Target, a putative manganese-dependent inorganic pyrophosphatase from Ruegeria (possibly one domain of it): MRVSDYMTRTVVSLTRDTEILRALHLMHEHDISNAPVVDEEGTLIGILSDRDCIRGVIQGTYHSEFAGLVSDFMSGEVETVGPDDGLIEATRRLMDLPHRLYPVVAGGDLVGVISRRDIISALTEKWQWSS

Starting binder, a nanobody (VHH) of 124 residues: QVKLEESGGGLVQAGGSLRLSCAASERIDDSDPMAWFRQAPGAEREFVAVIDLPKGSTYYADSVKGRFTISRDNAKVTVYLQMNNLKREDTAVYFCAVVTTFFVVIRFSDVKYWGQGTQVTVSS

Computed backbone of the complex, before any changes:
Amino acid sequence: MRVSDYMTRTVVSLTRDTEILRALHLMHEHDISNAPVVDEEGTLIGILSDRDCIRGVIQGTYHSEFAGLVSDFMSGEVETVGPDDGLIEATRRLMDLPHRLYPVVAGGDLVGVISRRDIISALTEKWQWSS
Amino acid sequence: QVKLEESGGGLVQAGGSLRLSCAASERIDDSDPMAWFRQAPGAEREFVAVIDLPKGSTYYADSVKGRFTISRDNAKVTVYLQMNNLKREDTAVYFCAVVTTFFVVIRFSDVKYWGQGTQVTVSS
């Protein structure tokens, strides 16, 4: 069982130039709490959380300033897994980390995302097979 | 290697409906999304719809949302595009594709396999 067998390949992602308010709306619309940031070629360049978006909005409101862009608030250091990683091994790593959704990266390129929900689906499938 | 064969195209009057089918010659990765693209004469090929299996999530170009429906059978060999309320602007060659990753916001994807295309012509 590999990450690529269970990862989501229709990825909700952001760009550097996405406005923070739009990023927050996209996260709300798609019911996600964090999203990968990619360039025009699909290279993973960062990650942004809804908490980061809220921080930007609050700062803009109090200072009567533009709330900012994704690039202003994103983290450039991103915990990732590979598509060929064993699912069980990746699950052990995800259990120790705070985010619900992790980018799947091959050669720097974002190829998917994997979530706790994806892992639950995989484990549930395994139990159905055994019954 | 993998061959994608589209069918169901043809001539239809505006307001009418067509159903396109795309069959793969052999099993494809269940996790790879499948998509429809189209190319009108003198235009660049553009995204129409994508379906993500196993999730069943679907995404559409704004120009076809509410009129077109992408689906896939349980065998995961055939993908369909139901096209309702067709307009002259929908006239194009429609291509089935298997894609590696689809980015919902920027609508970028790397295509793994292209079909040969099927002509859809909408008359007024």

The site centres on a target loop running from Met7 to Thr15, flanked by helices and strands. The binder's CDR3 forms backbone hydrogen bonds with this loop, while CDR1 and CDR2 make salt bridges with target Arg9 and Asp118, respectively. Residues are numbered sequentially, not by an antibody scheme.

All structures and binding effects described here are inferred by computation, and none has been measured. Each step edits the template, the best design up to that point.

## Step 1

D52F and S57A alter CDR2, where Asp52 hydrogen-bonds to and packs against target Thr10, and Ser57 only grazes it. Predicted binding is much weaker, with no reliable pose, so the template stands. A bulky ring may fit poorly in this polar spot, though either edit could be responsible.

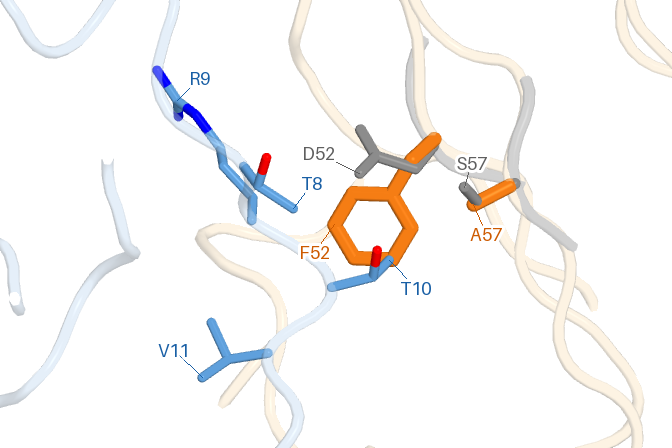
D52F and S57A overlaid on the template's pose near target Arg9 and Thr10, with old side chains gray, new ones orange and target residues blue. Only one of the repeated predictions is pictured each time, with dashes for its possible hydrogen bonds; the text counts only contacts that most of the models share.

## Step 2

In CDR1, S31I replaces a serine that brushes target Ser4, Asp5 and Arg9, and P33N replaces a proline resting on target Arg9 and Thr10. The variant is inferior by the score and is dropped. Its placement is uncertain; losing the proline may cost both packing and loop rigidity.

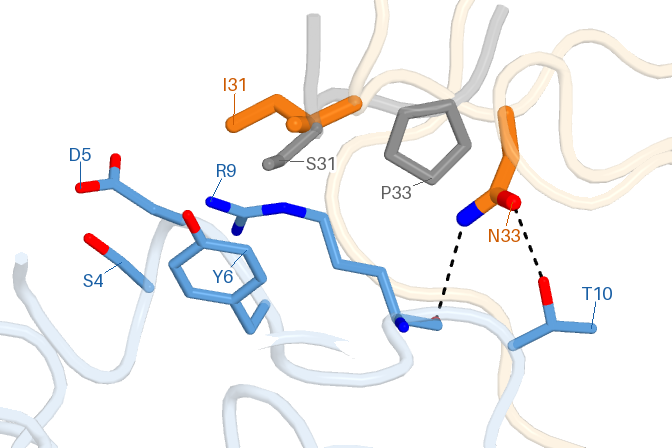
P33N and S31I beside target Asp5, Arg9 and Thr10.

## Step 3

V50A, S57G and Y59T shrink three CDR2 residues. Val50 and Ser57 lightly touch target Thr10, while Tyr59 packs against target Thr10 and His30. Predicted binding is far weaker, and the template is retained. No dependable pose emerges, perhaps because too little bulk remains around Thr10.

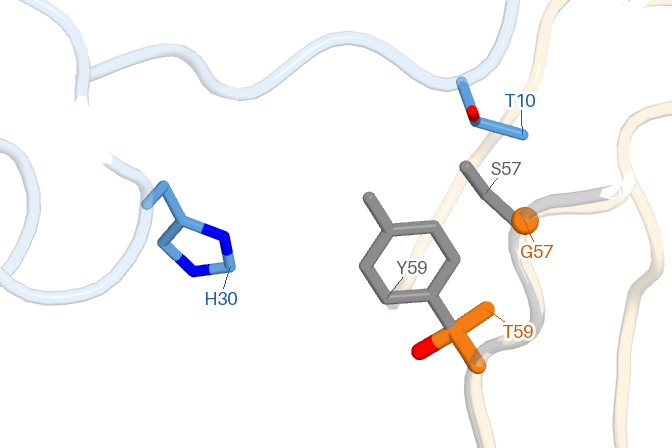
Y59T and S57G overlaid on the template's pose at target Thr10 and His30.

## Step 4

D52P removes the side chain hydrogen-bonded to target Thr10, and F103Y adds a hydroxyl to the CDR3 ring lying against target Gly42 and Leu110. The pair is greatly inferior by the score and is discarded, with no credible pose. As in step 1, Asp52 is lost, which makes it a suspect without isolating it.

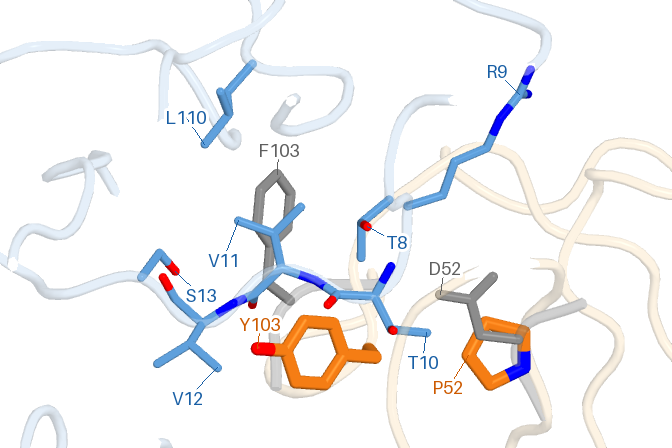
F103Y and D52P overlaid on the template's pose near target Thr10, Val11 and Leu110.

## Step 5

K55Y replaces the CDR2 lysine paired with target Asp118, and V105T makes a polar residue of the CDR3 valine packed on target Ser13 and Leu26. Predicted binding is weaker, leaving the template unchanged. The pose is unresolved, but tyrosine cannot supply the salt bridge, and threonine may suit the valine's surroundings less well.

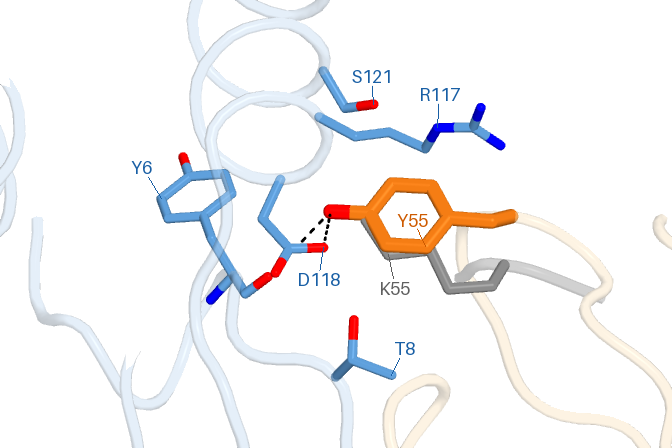
K55Y near target Tyr6, Thr8 and Asp118.

## Step 6

P54R changes a CDR2 proline that has no consistent contact with the target. Predicted binding is stronger, and the variant becomes the template. Arg54 hydrogen-bonds to the backbone of target Tyr6 and Met7 and packs against Tyr6. Its long side chain probably helps by reaching carbonyl oxygens to which proline can donate nothing.

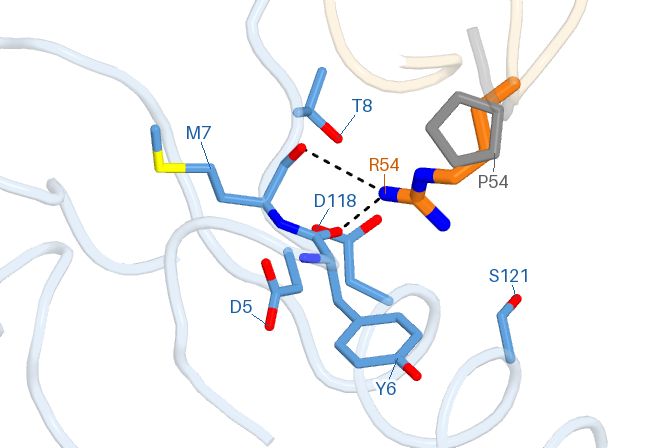
P54R beside target Tyr6 and Met7.

## Step 7

R54P withdraws those contacts and comes with T101V and F102I in CDR3. Thr101 packs on target Val111 and hydrogen-bonds to its backbone; Phe102 pairs its backbone with target Arg9 and Val11 and leans on Thr10. The variant is far inferior by the score and is not kept. With no trustworthy pose, the reversal of step 6 is one likely cost, and the missing ring may be another.

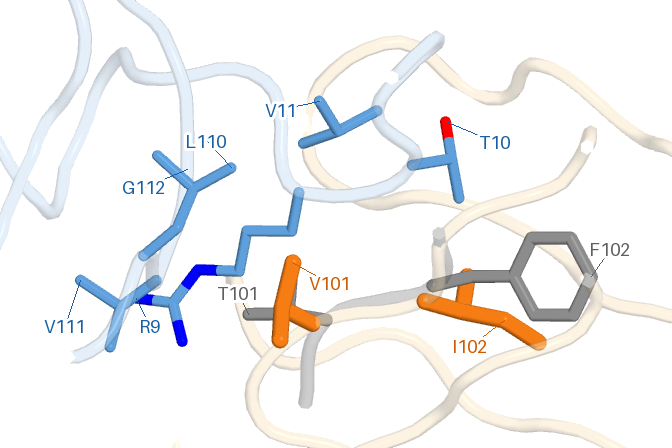
T101V and F102I near target Arg9, Val11 and Val111.

## Step 8

D32N neutralizes the CDR1 aspartate paired with target Arg9, and T101A trims the threonine touching target Val111. Predicted binding is much weaker, so neither edit is carried forward. The binder cannot be placed with confidence. Loss of the salt bridge, of contact with Val111, or of both could account for this.

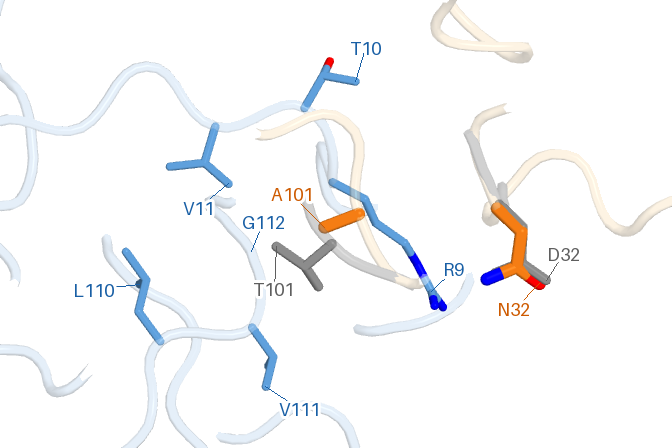
T101A and D32N overlaid on the template's pose near target Arg9 and Val111.

## Step 9

R54L, F102Q and F103Q replace the arginine at target Tyr6 and Met7, the ring at target Thr10, and the ring against target Val11, Gly42 and Leu110. By the score the result is far inferior, and the template stays. No reliable pose is found. Leucine cannot make the arginine's hydrogen bonds, and flexible glutamines may substitute poorly for two adjacent rings.

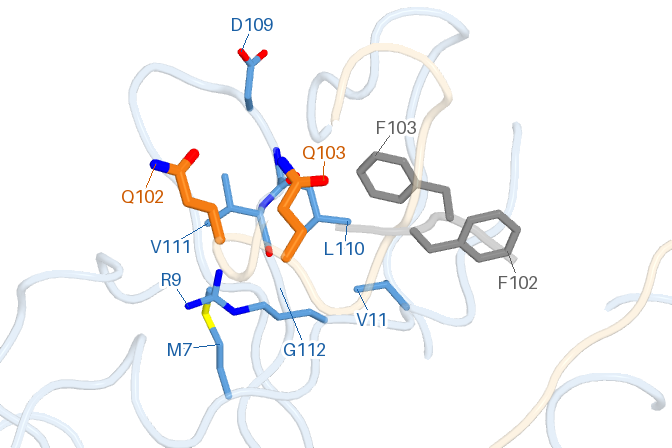
F102Q and F103Q overlaid on the template's pose near target Arg9, Val11 and Leu110.

## Step 10

S31F and I106F put rings at peripheral positions. Ser31 skims target Ser4, Asp5 and Arg9, and Ile106 in CDR3 skims target Thr15 and Val38 to Glu40. Predicted binding is essentially unchanged, and the template is kept.

Phe31 packs on target Asp5 and makes a backbone hydrogen bond to Arg9, while Phe106 meets target Thr15. Binder residues 104 and 105 gain some packing, but 103 and 105 lose some, so the changes may cancel.

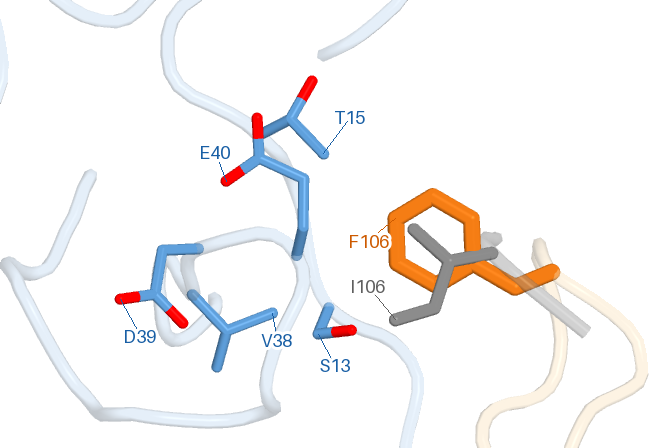
I106F beside target Thr15, Val38 and Glu40.

## Step 11

F102N alone replaces the residue that packs on target Thr10 and shares backbone hydrogen bonds with Arg9 and Val11. Predicted binding is far weaker, no convincing pose remains, and the edit is rejected. Asparagine could in principle make the same backbone bonds, so the ring itself appears to matter, perhaps by holding CDR3 in register.

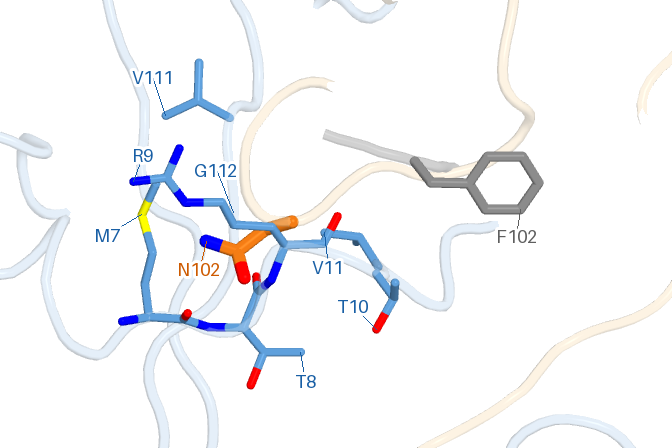
F102N overlaid on the template's pose at target Arg9, Thr10 and Val11.

## Step 12

T101V, F103N and V104T rework CDR3. Thr101 bonds to and packs on target Val111, Phe103 covers target Val11, Gly42 and Leu110, and Val104 packs on target Val11 and Val12 while pairing with the Val11 backbone. The combination is superior by the score and becomes the template.

Val101 packs on target Arg9 and Val111, and Asn103 hydrogen-bonds to target Ser13. Thr104 keeps the backbone pairing and adds a bond to the Ser13 backbone. Framework Asp62 and Lys65 form salt bridges with target Arg22 and Glu29, although Lys65 also nears the like-charged Arg22. Binder Asp52 loses its bond to target Thr10, and Lys55 and Tyr59 lose some packing.

The new polar contacts plausibly outweigh the losses, but no single edit can be credited. Valine at 101 is evidently tolerated here, which points to the other edits in step 7.

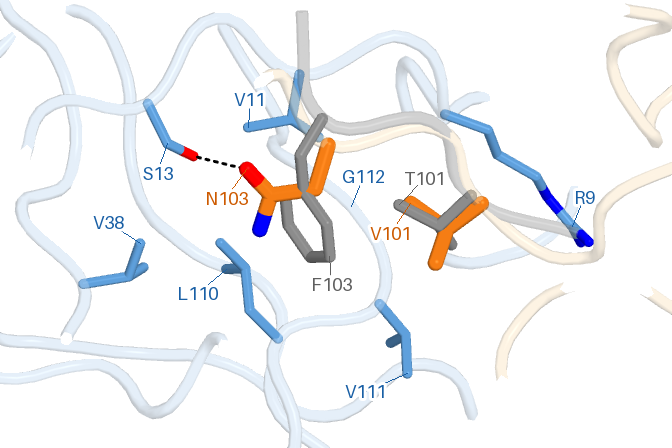
T101V and F103N near target Arg9, Ser13 and Val111.

## Step 13

S31T enlarges a serine that grazes target Arg9, N103S shortens the side chain bonded to target Ser13, and T104I replaces the threonine bonded to the backbone of target Val11 and Ser13. Predicted binding is much weaker, and the template stands.

Thr31 gains contacts with target Asp5 and Arg9, and Ser103 still reaches Ser13. Ile104 keeps the Val11 pairing and packs on target Thr10, Val11 and His30, but loses the Ser13 bond. The pose shifts, and binder Asp62 parts from target Arg22. The larger isoleucine may displace the binder, at a cost the added packing does not repay.

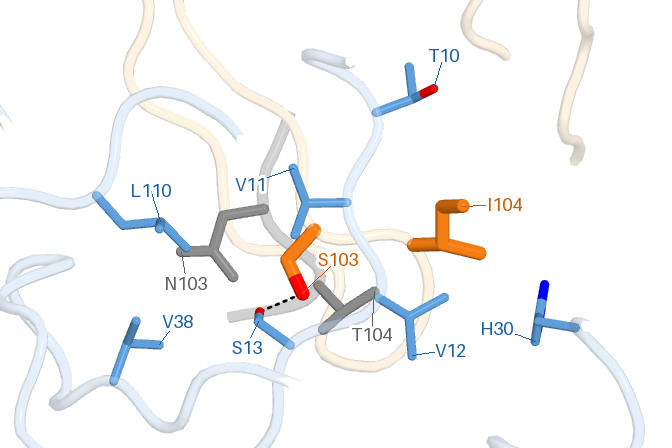
T104I and N103S near target Val11, Ser13 and His30.

## Step 14

T100R and N103L change two CDR3 residues: Thr100, whose backbone hydrogen-bonds to target Arg9, and Asn103, bonded to target Ser13. Predicted binding is stronger, and both edits enter the template. Leu103 packs on target Val11 and Leu110, and binder Tyr59 gains contact with target Leu26. Arg100 only brushes Arg9, so covering the nonpolar patch is the likelier, though unisolated, explanation.

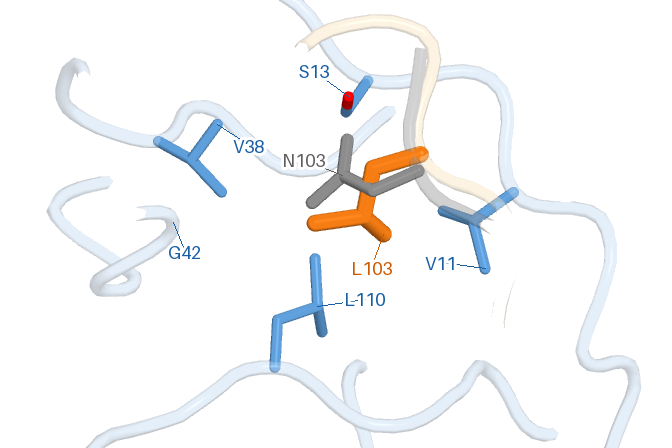
N103L beside target Val11, Ser13 and Leu110.

## Step 15

K55R, R100K and F102L each preserve charge or hydrophobicity. Lys55 bonds to target Thr8 and Asp118, Arg100 lightly touches target Arg9, and Phe102 lies along target Arg9 to Val11. The variant is greatly inferior by the score and is set aside. It has no dependable pose; step 11 makes the missing ring the leading suspect.

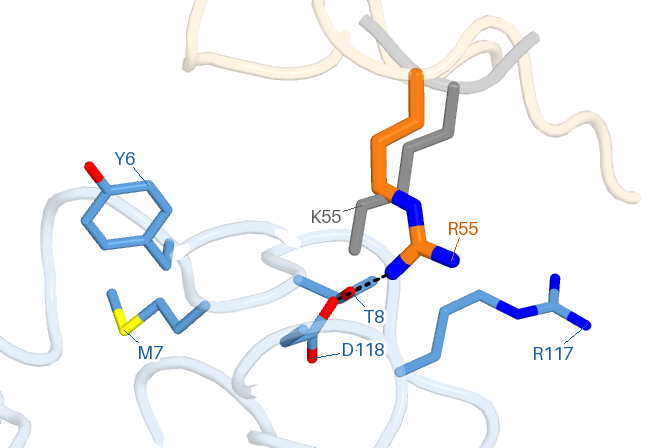
K55R near target Thr8, Arg117 and Asp118.

## Step 16

V50I extends a valine that just reaches target Thr10, and F102Y adds a hydroxyl to the ring packed on the same residue. Predicted binding is far weaker, so the template is unchanged.

Ile50 packs on Thr10, Tyr102 keeps the phenylalanine's contacts, and binder Ser31 and Arg100 gain backbone bonds to target Arg9. Binder Tyr59, Val105 and Arg107 lose contacts with target Leu26, Val38 and Gly42, respectively. These changes do not clearly explain so large a drop.

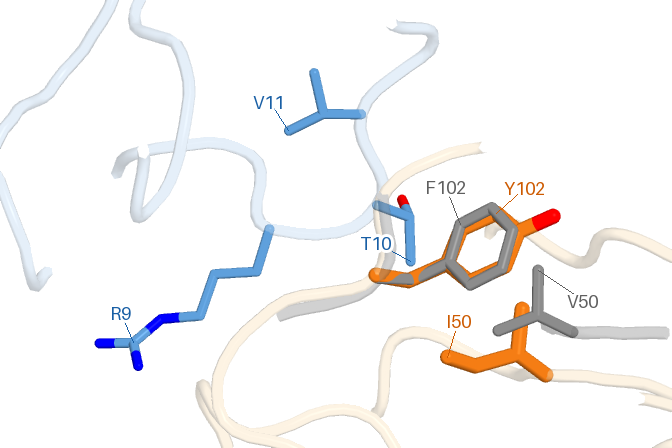
F102Y and V50I at target Arg9, Thr10 and Val11.

## Step 17

Y59I replaces a tyrosine packed on target Val12, Leu26 and His30, and L103F restores the ring at the position covering target Val11 and Leu110. The pair is superior by the score and is adopted.

Ile59 packs on target Thr10 and His30, while Phe103 spans target Val11, Ser13 and Leu110. Binder Val50 settles against Thr10, Lys55 bonds to the target Met7 backbone, and Thor104 gains packing on target Val12 while giving up one bond to Ser13. A closer fit on both sides of the loop may explain the gain.

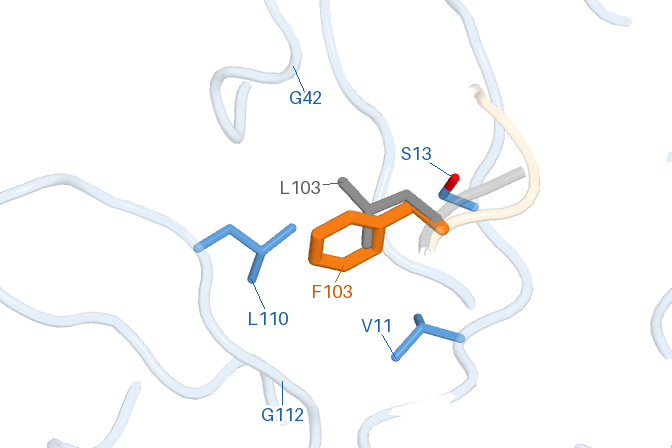
L103F beside target Val11, Ser13 and Leu110.

## The resulting design

The best design overall is that of step 17: QVKLEESGGGLVQAGGSLRLSCAASERIDDSDPMAWFRQAPGAEREFVAVIDLRKGSTIYADSVKGRFTISRDNAKVTVYLQMNNLKREDTAVYFCAVVRVFFTVIRFSDVKYWGQGTQVTVSS

It differs from the start by P54R, Y59I, T100R, T101V and V104T. Its predicted binding is much stronger, and its interface is modelled with confidence.

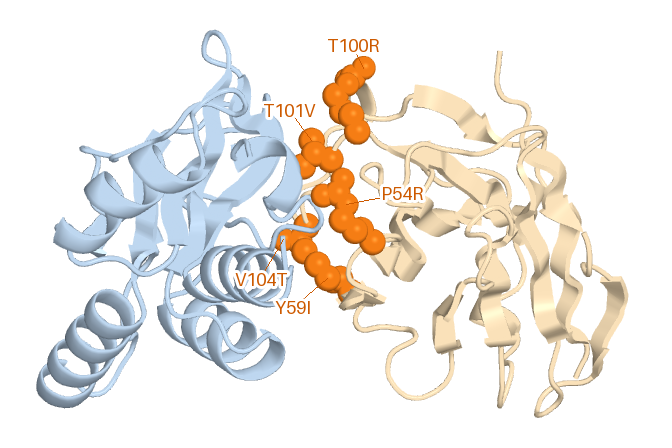
The final complex, with the target pale blue, the binder pale orange and side chains differing from the start as orange spheres.

## What the target wants

The predictions favor a CDR3 whose backbone pairs with target Arg9, Val11 and Ser13. Binder position 102 is best left as phenylalanine: every variant replacing it is far inferior, although only asparagine is tested alone. Valine at 101 packs on target Arg9 and Val111, and a small hydroxyl side chain at 104 suits the Ser13 backbone. Position 103 accepts asparagine, but the best designs cover target Val11 and Leu110 with leucine or phenylalanine. Nonpolar side chains at binder positions 33, 50 and 59 enclose target Thr10, while Val105 packs around target Ser13 to Thr15.

Around this core, the models favor arginine at 54, reaching the target backbone near Tyr6, and complementary charges. Binder Asp32, Lys55, Asp62, Lys65 and Arg107 pair with target Arg9, Asp118, Arg22, Glu29 and Asp109, respectively.

On the evidence of combined edits, the predictions disfavor removing the charges at binder positions 32 or 55, replacing Asp52 with phenylalanine or proline, shrinking several CDR2 residues together, and placing isoleucine at 104. Added rings at 31 and 106 bring no net predicted gain.